# Reading the interface between a minibinder and a Methanobrevibacter protein

The target is a dinitrogenase iron-molybdenum cofactor biosynthesis domain-containing protein from Methanobrevibacter. Its binding site spans a strand, neighbouring helices and their connecting loops, mixing charged side chains with aromatic and aliphatic surfaces.

Target sequence: MSYKVAIASNDGVNVNEHFGRAEKFLIYEIHEDETYELLETRKANASCVGDGNNGNQRNKVIKLIFDVQVVLVANVGPGAIDDLINNDIKPYATSFTIENALNELIKIDNG

The binder is a 77-residue minibinder that meets this site with its first and third helices.

Starting binder sequence: NNYDPARDRRFKRELFDFALRLQSPTPAELARLERSFRRFSREFRRVARRGGPSKHNRNLFRAVQHYARFAAADLAQ

Predicted complex (target, then binder):
């Protein structure tokens, strides 16, 4: 069984965006054989991107990544954590490269 | 039913505090937070064996465990 991970990254190499400020999410698929691949990039539309972190903006981002099980971000505030958990999306904060973060996630899921 | 709303609100507050502090701890803070989280985890698991914490707090507890693992791995580099 595979699952999807959304990653907040502006350079495609590092997990480096705050959940509330990310302009795009890279969508990876994790396979049972512990391989992974980039599926697509989902961009927040221009009307959703802003300075403030409010419930309406969080809802639009959650809808953008509704099908993922995990989101990797540089950090995440308490309101976003609450909303994500309520939508069965697990937020993990990390400053690793995407490769290292995905490998660590795979180790945690197998443990 | 072992659900207790007041205890669950306390669990949520403590779990959020751990989740925020574990995102960028200093080495000294990580050491202190790991000790505190270990004590909290024993209580949380004890209550969970009887079905006490909400689904939200069970999911949040799992996320905080991962934050601690990521923080420890980062500082070990």
């Amino acid at each position: 069984m595979s699952y999807k991970v959304a990653i907040a990254s502006n350079d495609g190499v590092n997990v480096n965006e705050h959940f509330g400020r990310a302009e795009k999410f890279l969508i990876y698929e994790i396979h049972e054989d512990e391989t992974y691949e980039l599926l697509e990039t989902r961009k927040a539309n221009a009307s959703c991107v802003g300075d403030g972190n409010n419930g309406n903006q969080r809802n639009k981002v959650i809808k953008l990544i509704f099908d993922v099980q995990v989101v990797l971000v540089a950090n995440v505030g308490p309101g976003a954590i609450d909303d994500l958990i309520n939508n069965d999306i697990k937020p993990y904060a990390t400053s690793f490269t995407i490769e290292n973060a995905l490998n660590e996630l795979i180790k945690i899921d197998n443990g | 039913n072992n659900y207790d709303p007041a205890r669950d609100r306390r669990f949520k507050r403590e779990l959020f505090d751990f989740a925020l502090r574990l995102q960028s701890p200093t080495p000294a803070e990580l050491a202190r937070l790991e000790r505190s989280f270990r004590r909290f985890s024993r209580e949380f698991r004890r209550v969970a064996r009887r079905g006490g914490p909400s689904k939200h707090n069970r999911n949040l507890f799992r996320a905080v465990q991962h934050y601690a693992r990521f923080a420890a791995a980062d500082l070990a580099q």

Every structure and every effect on binding described here comes from computation, not measurement. Each trial makes one edit to the parent sequence, meaning the best design so far.

## Facing the target helix around Asp82

Problem 1. What happens with arginine in place of His56, in binder helix 3?

Solution. The predicted effect is negative, and histidine stays. His56 hydrogen-bonds to target Asp82 and rests against target Ile85, whereas the variant cannot be placed reliably on the target. Arginine could pair with aspartate in principle, but its long side chain may fit poorly where a compact ring serves both a polar and a nonpolar neighbour.

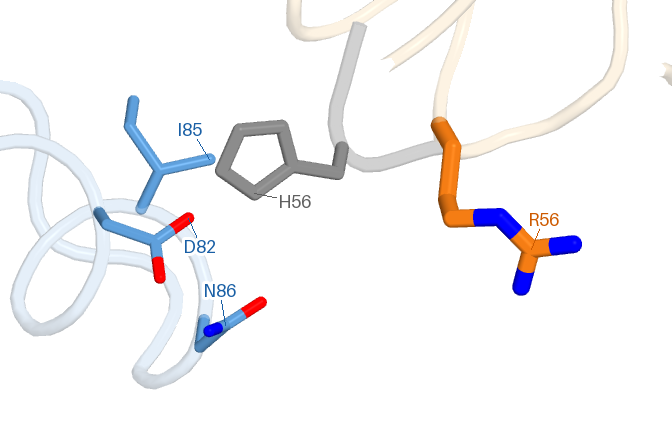
Arginine (orange) in place of binder His56 (gray), overlaid on the parent's pose, with target Asp82, Ile85 and Asn86 in blue. In every panel, a dashed line is a polar contact in that particular model; a bond that most other predictions lack is treated as absent in the text.

Problem 2. How does the binder fare with tyrosine in place of Lys12, in helix 1?

Solution. It comes out behind in the prediction, so the edit is dropped. Lys12 forms a salt bridge with target Asp82, which neutral tyrosine cannot reproduce. Losing that charge pair is a plausible cause, though the variant's binding geometry is uncertain.

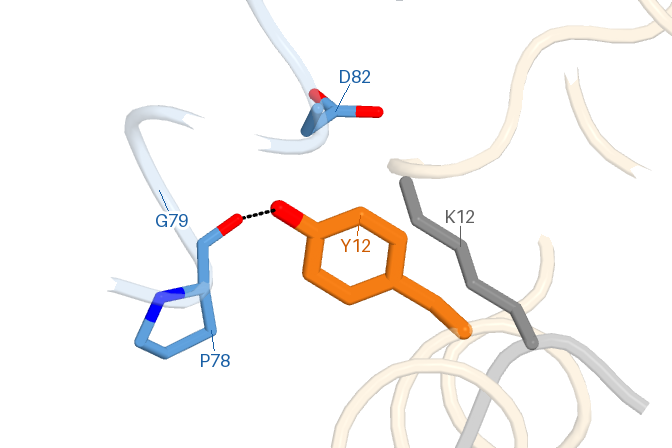
Tyrosine in place of binder Lys12, with target Pro78, Gly79 and Asp82.

## Helix 3 along the target's strand and aromatic patch

Problem 3. What follows from lysine in place of Phe70, in binder helix 3?

Solution. Predicted affinity falls, and phenylalanine is retained. Its ring lies against target Tyr92, Thr94, Phe96, Glu104 and Ile108. The lysine variant yields no dependable bound arrangement, probably because a slender, charged chain is a poor substitute for a broad ring on this largely nonpolar patch.

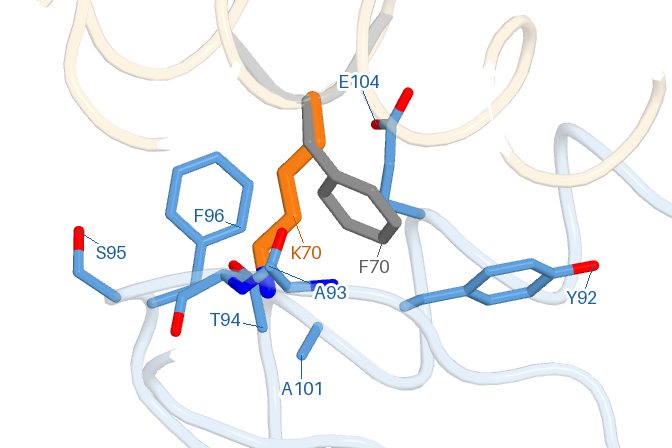
Lysine in place of binder Phe70, overlaid on the parent's pose, with target residues including Tyr92, Thr94, Phe96 and Glu104.

Problem 4. What does tyrosine in place of His66 do in the same binder helix?

Solution. Predicted affinity is about level, and the parent sequence stands. His66 touches target Tyr92 and Ile108 and hydrogen-bonds to Tyr92. Tyrosine keeps the packing but bonds to target Asp109 instead, apparently an even exchange.

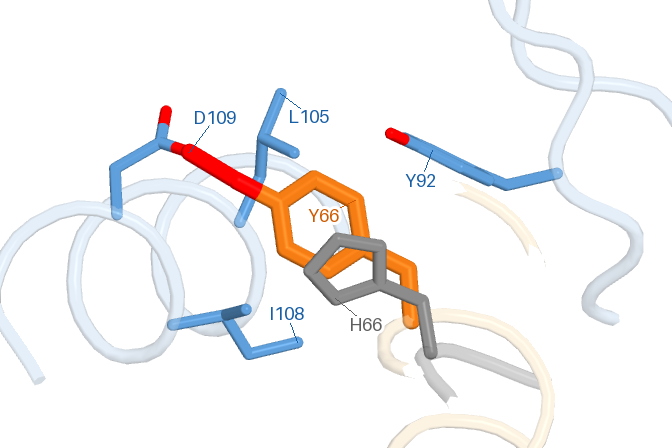
Tyrosine in place of binder His66, with target Tyr92, Leu105, Ile108 and Asp109.

Problem 5. And what about tryptophan in place of binder His66?

Solution. The predicted effect is neutral, so histidine remains. Tryptophan keeps contact with target Tyr92 and Ile108 and reaches Leu105, but gives up the hydrogen bond. Together, these trials suggest that a ring against Tyr92 and Ile108 is enough here, with no particular hydrogen bond required.

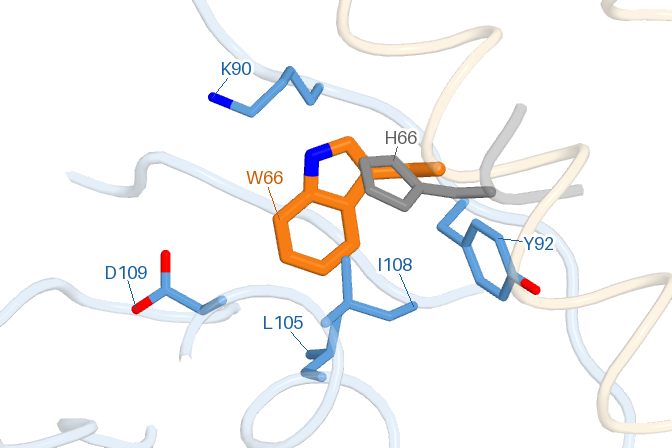
Tryptophan in place of binder His66, with target Lys90, Tyr92, Leu105, Ile108 and Asp109.

Problem 6. Near the end of binder helix 3, what is the effect of asparagine in place of Ala73?

Solution. The variant comes out behind in the prediction and is set aside. Alanine's methyl group meets target Phe96, while asparagine leaves the binder without a trustworthy placement. A polar amide may suit that aromatic neighbour poorly, and asparagine also favors helices less than alanine does.

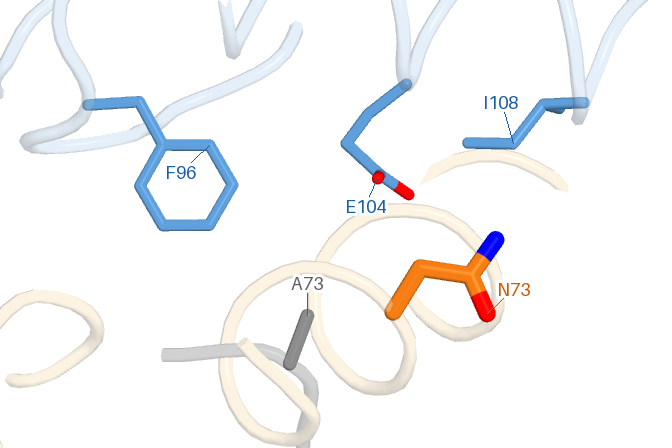
Asparagine in place of binder Ala73, with target Phe96, Glu104 and Ile108.

Problem 7. How does tyrosine in place of Arg62, midway along binder helix 3, compare?

Solution. Its predicted effect is negative, leaving the parent sequence as it is. Arg62 only grazes target Lys90, and the variant's position on the target is unresolved. So slight a contact does not explain the decline.

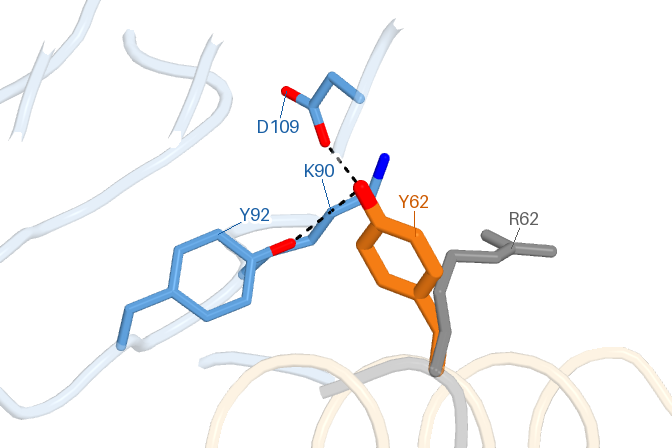
Tyrosine in place of binder Arg62, with target Lys90, Tyr92 and Asp109.

Problem 8. What happens with glutamine in place of Tyr67, also in binder helix 3?

Solution. Predicted affinity rises sharply, and Gln67 enters the parent sequence. Tyrosine hydrogen-bonds to the backbone of target Pro91 and leans on Pro91 and Tyr92. Glutamine instead sits against target Ala93 and bonds to its backbone. Elsewhere, binder Leu60 gains contact with target Ile85, and binder Asp74 with target Thr94. An amide is well suited to pairing with a strand's backbone, and the smaller side chain may let the helix settle more snugly.

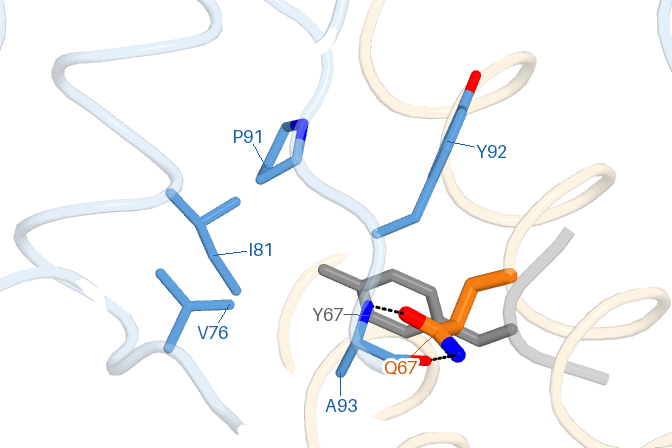
Glutamine in place of binder Tyr67, with target Val76, Ile81, Pro91, Tyr92 and Ala93.

Problem 9. What comes of methionine in place of the binder's new Gln67?

Solution. It comes out behind in the prediction, so glutamine stays. Methionine touches target Pro91 and Tyr92, giving up both the packing and the backbone hydrogen bond at Ala93. Because the side chains are similar in size, the missing amide is the likely reason.

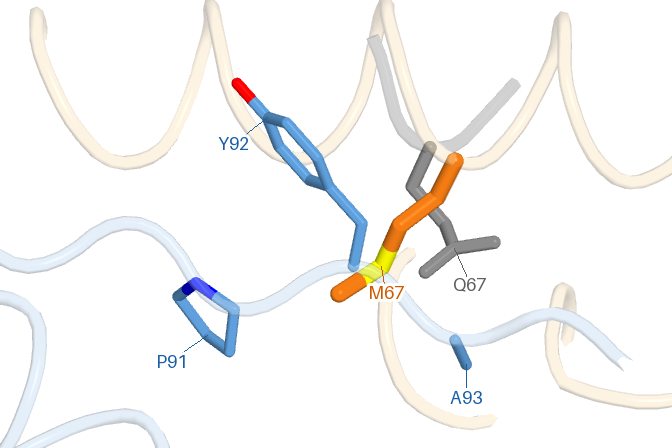
Methionine in place of binder Gln67, with target Pro91, Tyr92 and Ala93.

## The flanks at target Pro78 and Phe96

Problem 10. In binder helix 1, what does methionine in place of Leu20 do?

Solution. Predicted affinity hardly moves, and leucine is kept. Either side chain covers target Gly77 and Pro78, suggesting that both supply adequate nonpolar surface. Binder Leu60 loses contact with target Ile85, at no evident cost.

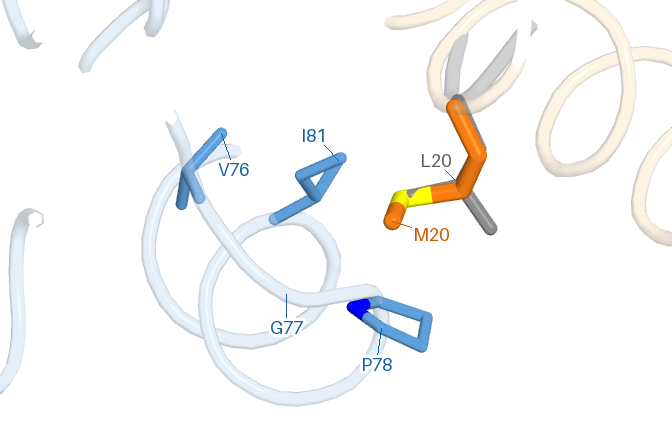
Methionine in place of binder Leu20, with target Val76, Gly77, Pro78 and Ile81.

Problem 11. How does the binder respond to isoleucine in place of Ala73, in helix 3?

Solution. The predicted effect is strongly negative, and the edit is discarded. Like alanine in the current parent sequence, isoleucine touches target Phe96 and Glu104. However, binder Phe70 loses contact with Phe96, while binder Asp74 gains it. Isoleucine branches right beside the backbone, and bulk there may disturb how the helix sits on the aromatic patch.

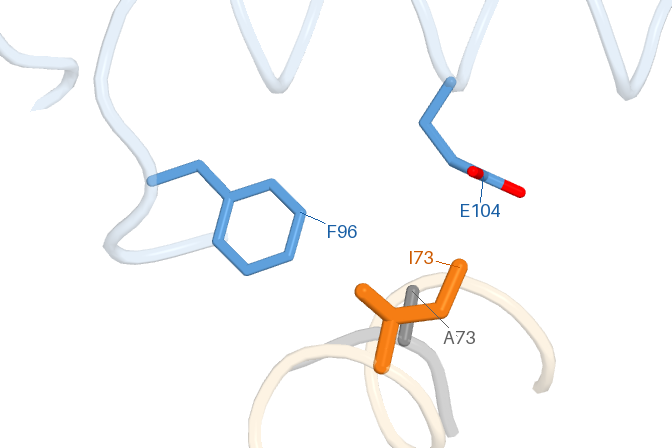
Isoleucine in place of binder Ala73, with target Phe96 and Glu104.

Problem 12. What follows from threonine in place of Gln77, in the binder's terminal loop?

Solution. Predicted affinity falls, so glutamine remains. Both residues lie against target Phe96, but with threonine, binder Asp74 loses its hydrogen bond to the backbone of target Ser95 and picks up contact with Phe96. The cost may therefore arise indirectly, through this neighbour.

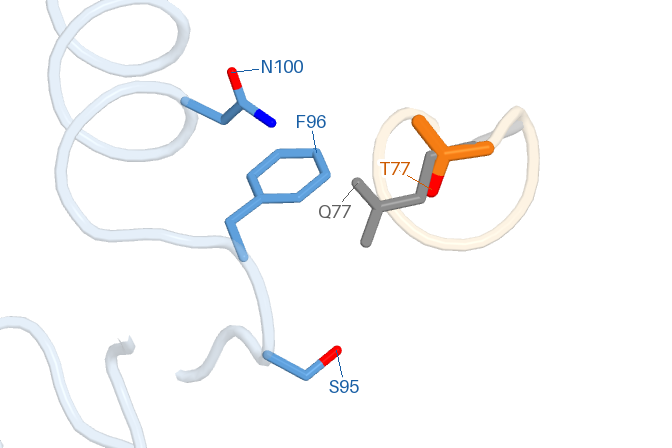
Threonine in place of binder Gln77, with target Ser95, Phe96 and Asn100.

## Across the face of binder helices 1 and 3

Problem 13. What is the effect of glutamate in place of Arg62, in binder helix 3?

Solution. The variant comes out ahead in the prediction and becomes the parent sequence. Where arginine merely brushes target Lys90, glutamate lies against it and forms a salt bridge. Replacing a like charge with an opposite one probably accounts for the gain. The earlier tyrosine trial suggests that simply removing the positive charge is not enough.

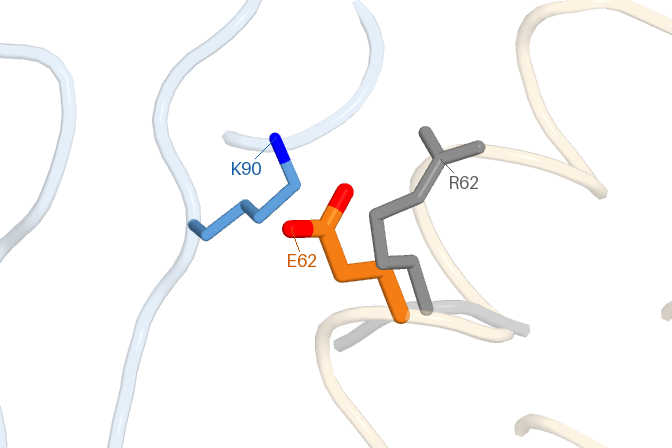
Glutamate in place of binder Arg62, with target Lys90.

Problem 14. With Glu62 now in the binder, how does methionine in place of Leu20 fare?

Solution. The prediction is again about even, and leucine stays. Both residues contact target Gly77 and Pro78 as before, so this helix 1 position appears to accept either in both backgrounds.

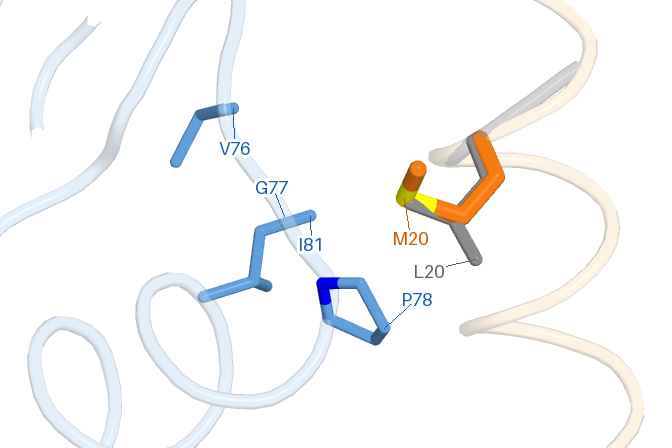
Methionine in place of binder Leu20, with target Val76, Gly77, Pro78 and Ile81.

Problem 15. What happens with phenylalanine in place of Gln23, in binder helix 1?

Solution. Predicted affinity falls steeply, and the parent sequence is unchanged. Gln23 touches target Asn75 and Ala93 and hydrogen-bonds to the backbone of Val76. Phenylalanine meets target Val76, Ile81 and Ala93 but cannot make that bond. Its nonpolar contacts apparently do not compensate for depriving a backbone group of its partner.

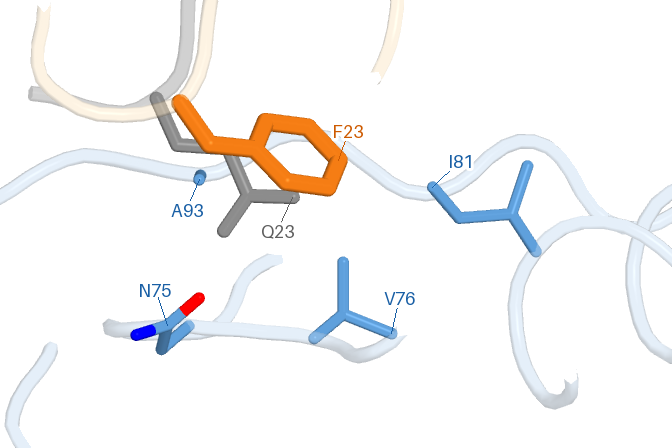
Phenylalanine in place of binder Gln23, with target Asn75, Val76, Ile81 and Ala93.

Problem 16. Back in binder helix 3, what does leucine in place of Ala73 do?

Solution. The predicted effect is about neutral, and alanine is retained. Leucine preserves the contacts with target Phe96 and Glu104, although binder Phe70 loses touch with target Ile108. Size alone therefore seems not to explain the asparagine and isoleucine results. Leucine is nonpolar, favors helices and branches farther from the backbone than isoleucine, which may be why it is tolerated.

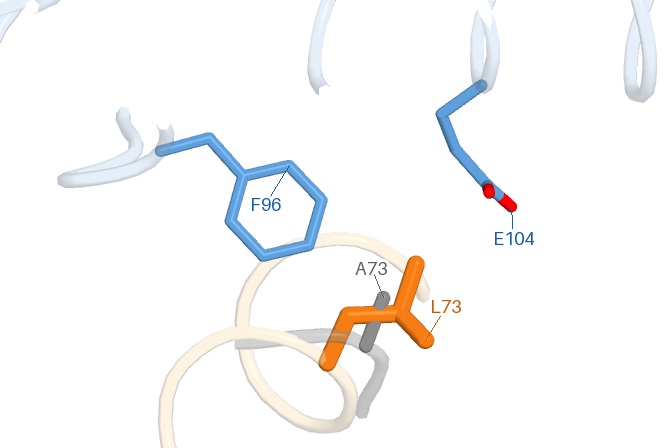
Leucine in place of binder Ala73, with target Phe96 and Glu104.

Problem 17. How does leucine in place of Gln67, in the same binder helix, compare?

Solution. It comes out far behind in the prediction and is dropped. Leucine touches target Tyr92 and Ala93 but lacks glutamine's hydrogen bond to the Ala93 backbone, and binder Ala63 loses contact with target Lys90. As with methionine, nonpolar packing seems unable to replace the amide.

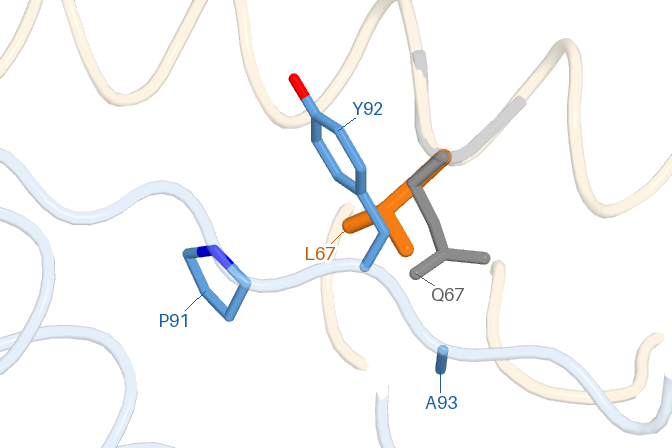
Leucine in place of binder Gln67, with target Pro91, Tyr92 and Ala93.

Problem 18. What comes of methionine in place of Phe16, in binder helix 1?

Solution. The predicted effect is positive, and Met16 joins the parent sequence. Both side chains rest against target Pro78, Ile81 and Asp82, so the contacts alone do not explain the gain. Flexible methionine may follow this helical surface more closely than a rigid ring.

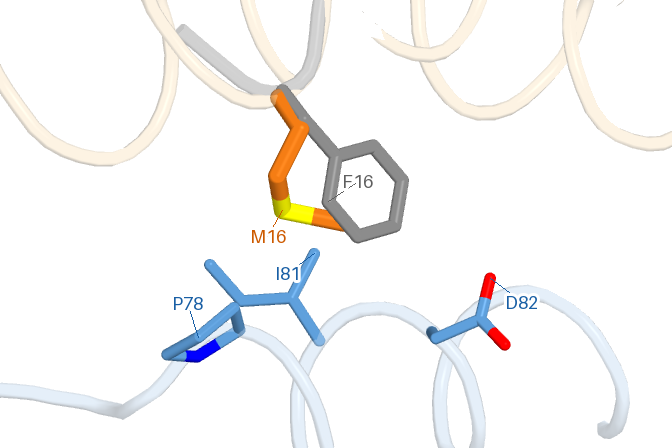
Methionine in place of binder Phe16, with target Pro78, Ile81 and Asp82.

## The whole interface

The best design overall carries methionine in place of Phe16, glutamate in place of Arg62 and glutamine in place of Tyr67. It comes out far ahead of the start in the prediction, with a confidently modelled interface.

Final binder sequence: NNYDPARDRRFKRELMDFALRLQSPTPAELARLERSFRRFSREFRRVARRGGPSKHNRNLFEAVQHQARFAAADLAQ

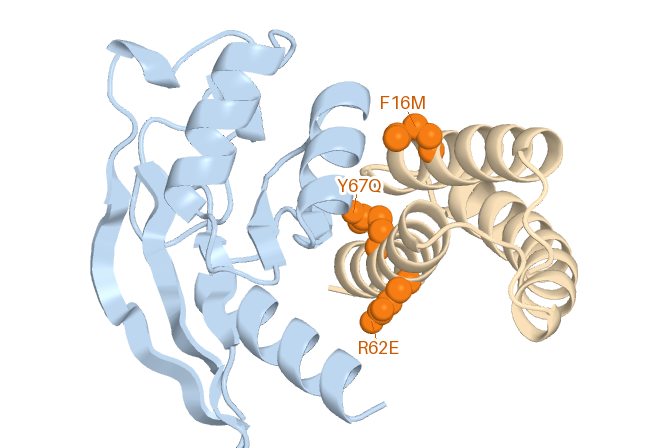
The final complex, with the target pale blue, the binder pale orange and side chains that differ from the start as orange spheres.

The predictions favor a binder that hydrogen-bonds to the target's backbone through glutamines, with Gln23 reaching target Val76 and Gln67 reaching target Ala93. Every nonpolar replacement tried at these positions lowers predicted affinity, and tyrosine at 67 trails far behind glutamine. Target side chains appear to want matching partners too: binder Lys12 and His56 for target Asp82, and binder Glu62 for target Lys90. Tyrosine at binder position 12 or 62 and arginine at 56 are disfavored.

For packing, the predictions favor binder Phe70 on the patch around target Tyr92 and Phe96, and binder Met16 beside target Pro78 and Ile81. Binder position 20 accepts leucine or methionine, 66 accepts histidine, tyrosine or tryptophan, and 73 accepts alanine or leucine. Around the aromatic patch, the predictions argue against lysine at binder position 70, asparagine or isoleucine at 73, and threonine in place of the terminal Gln77.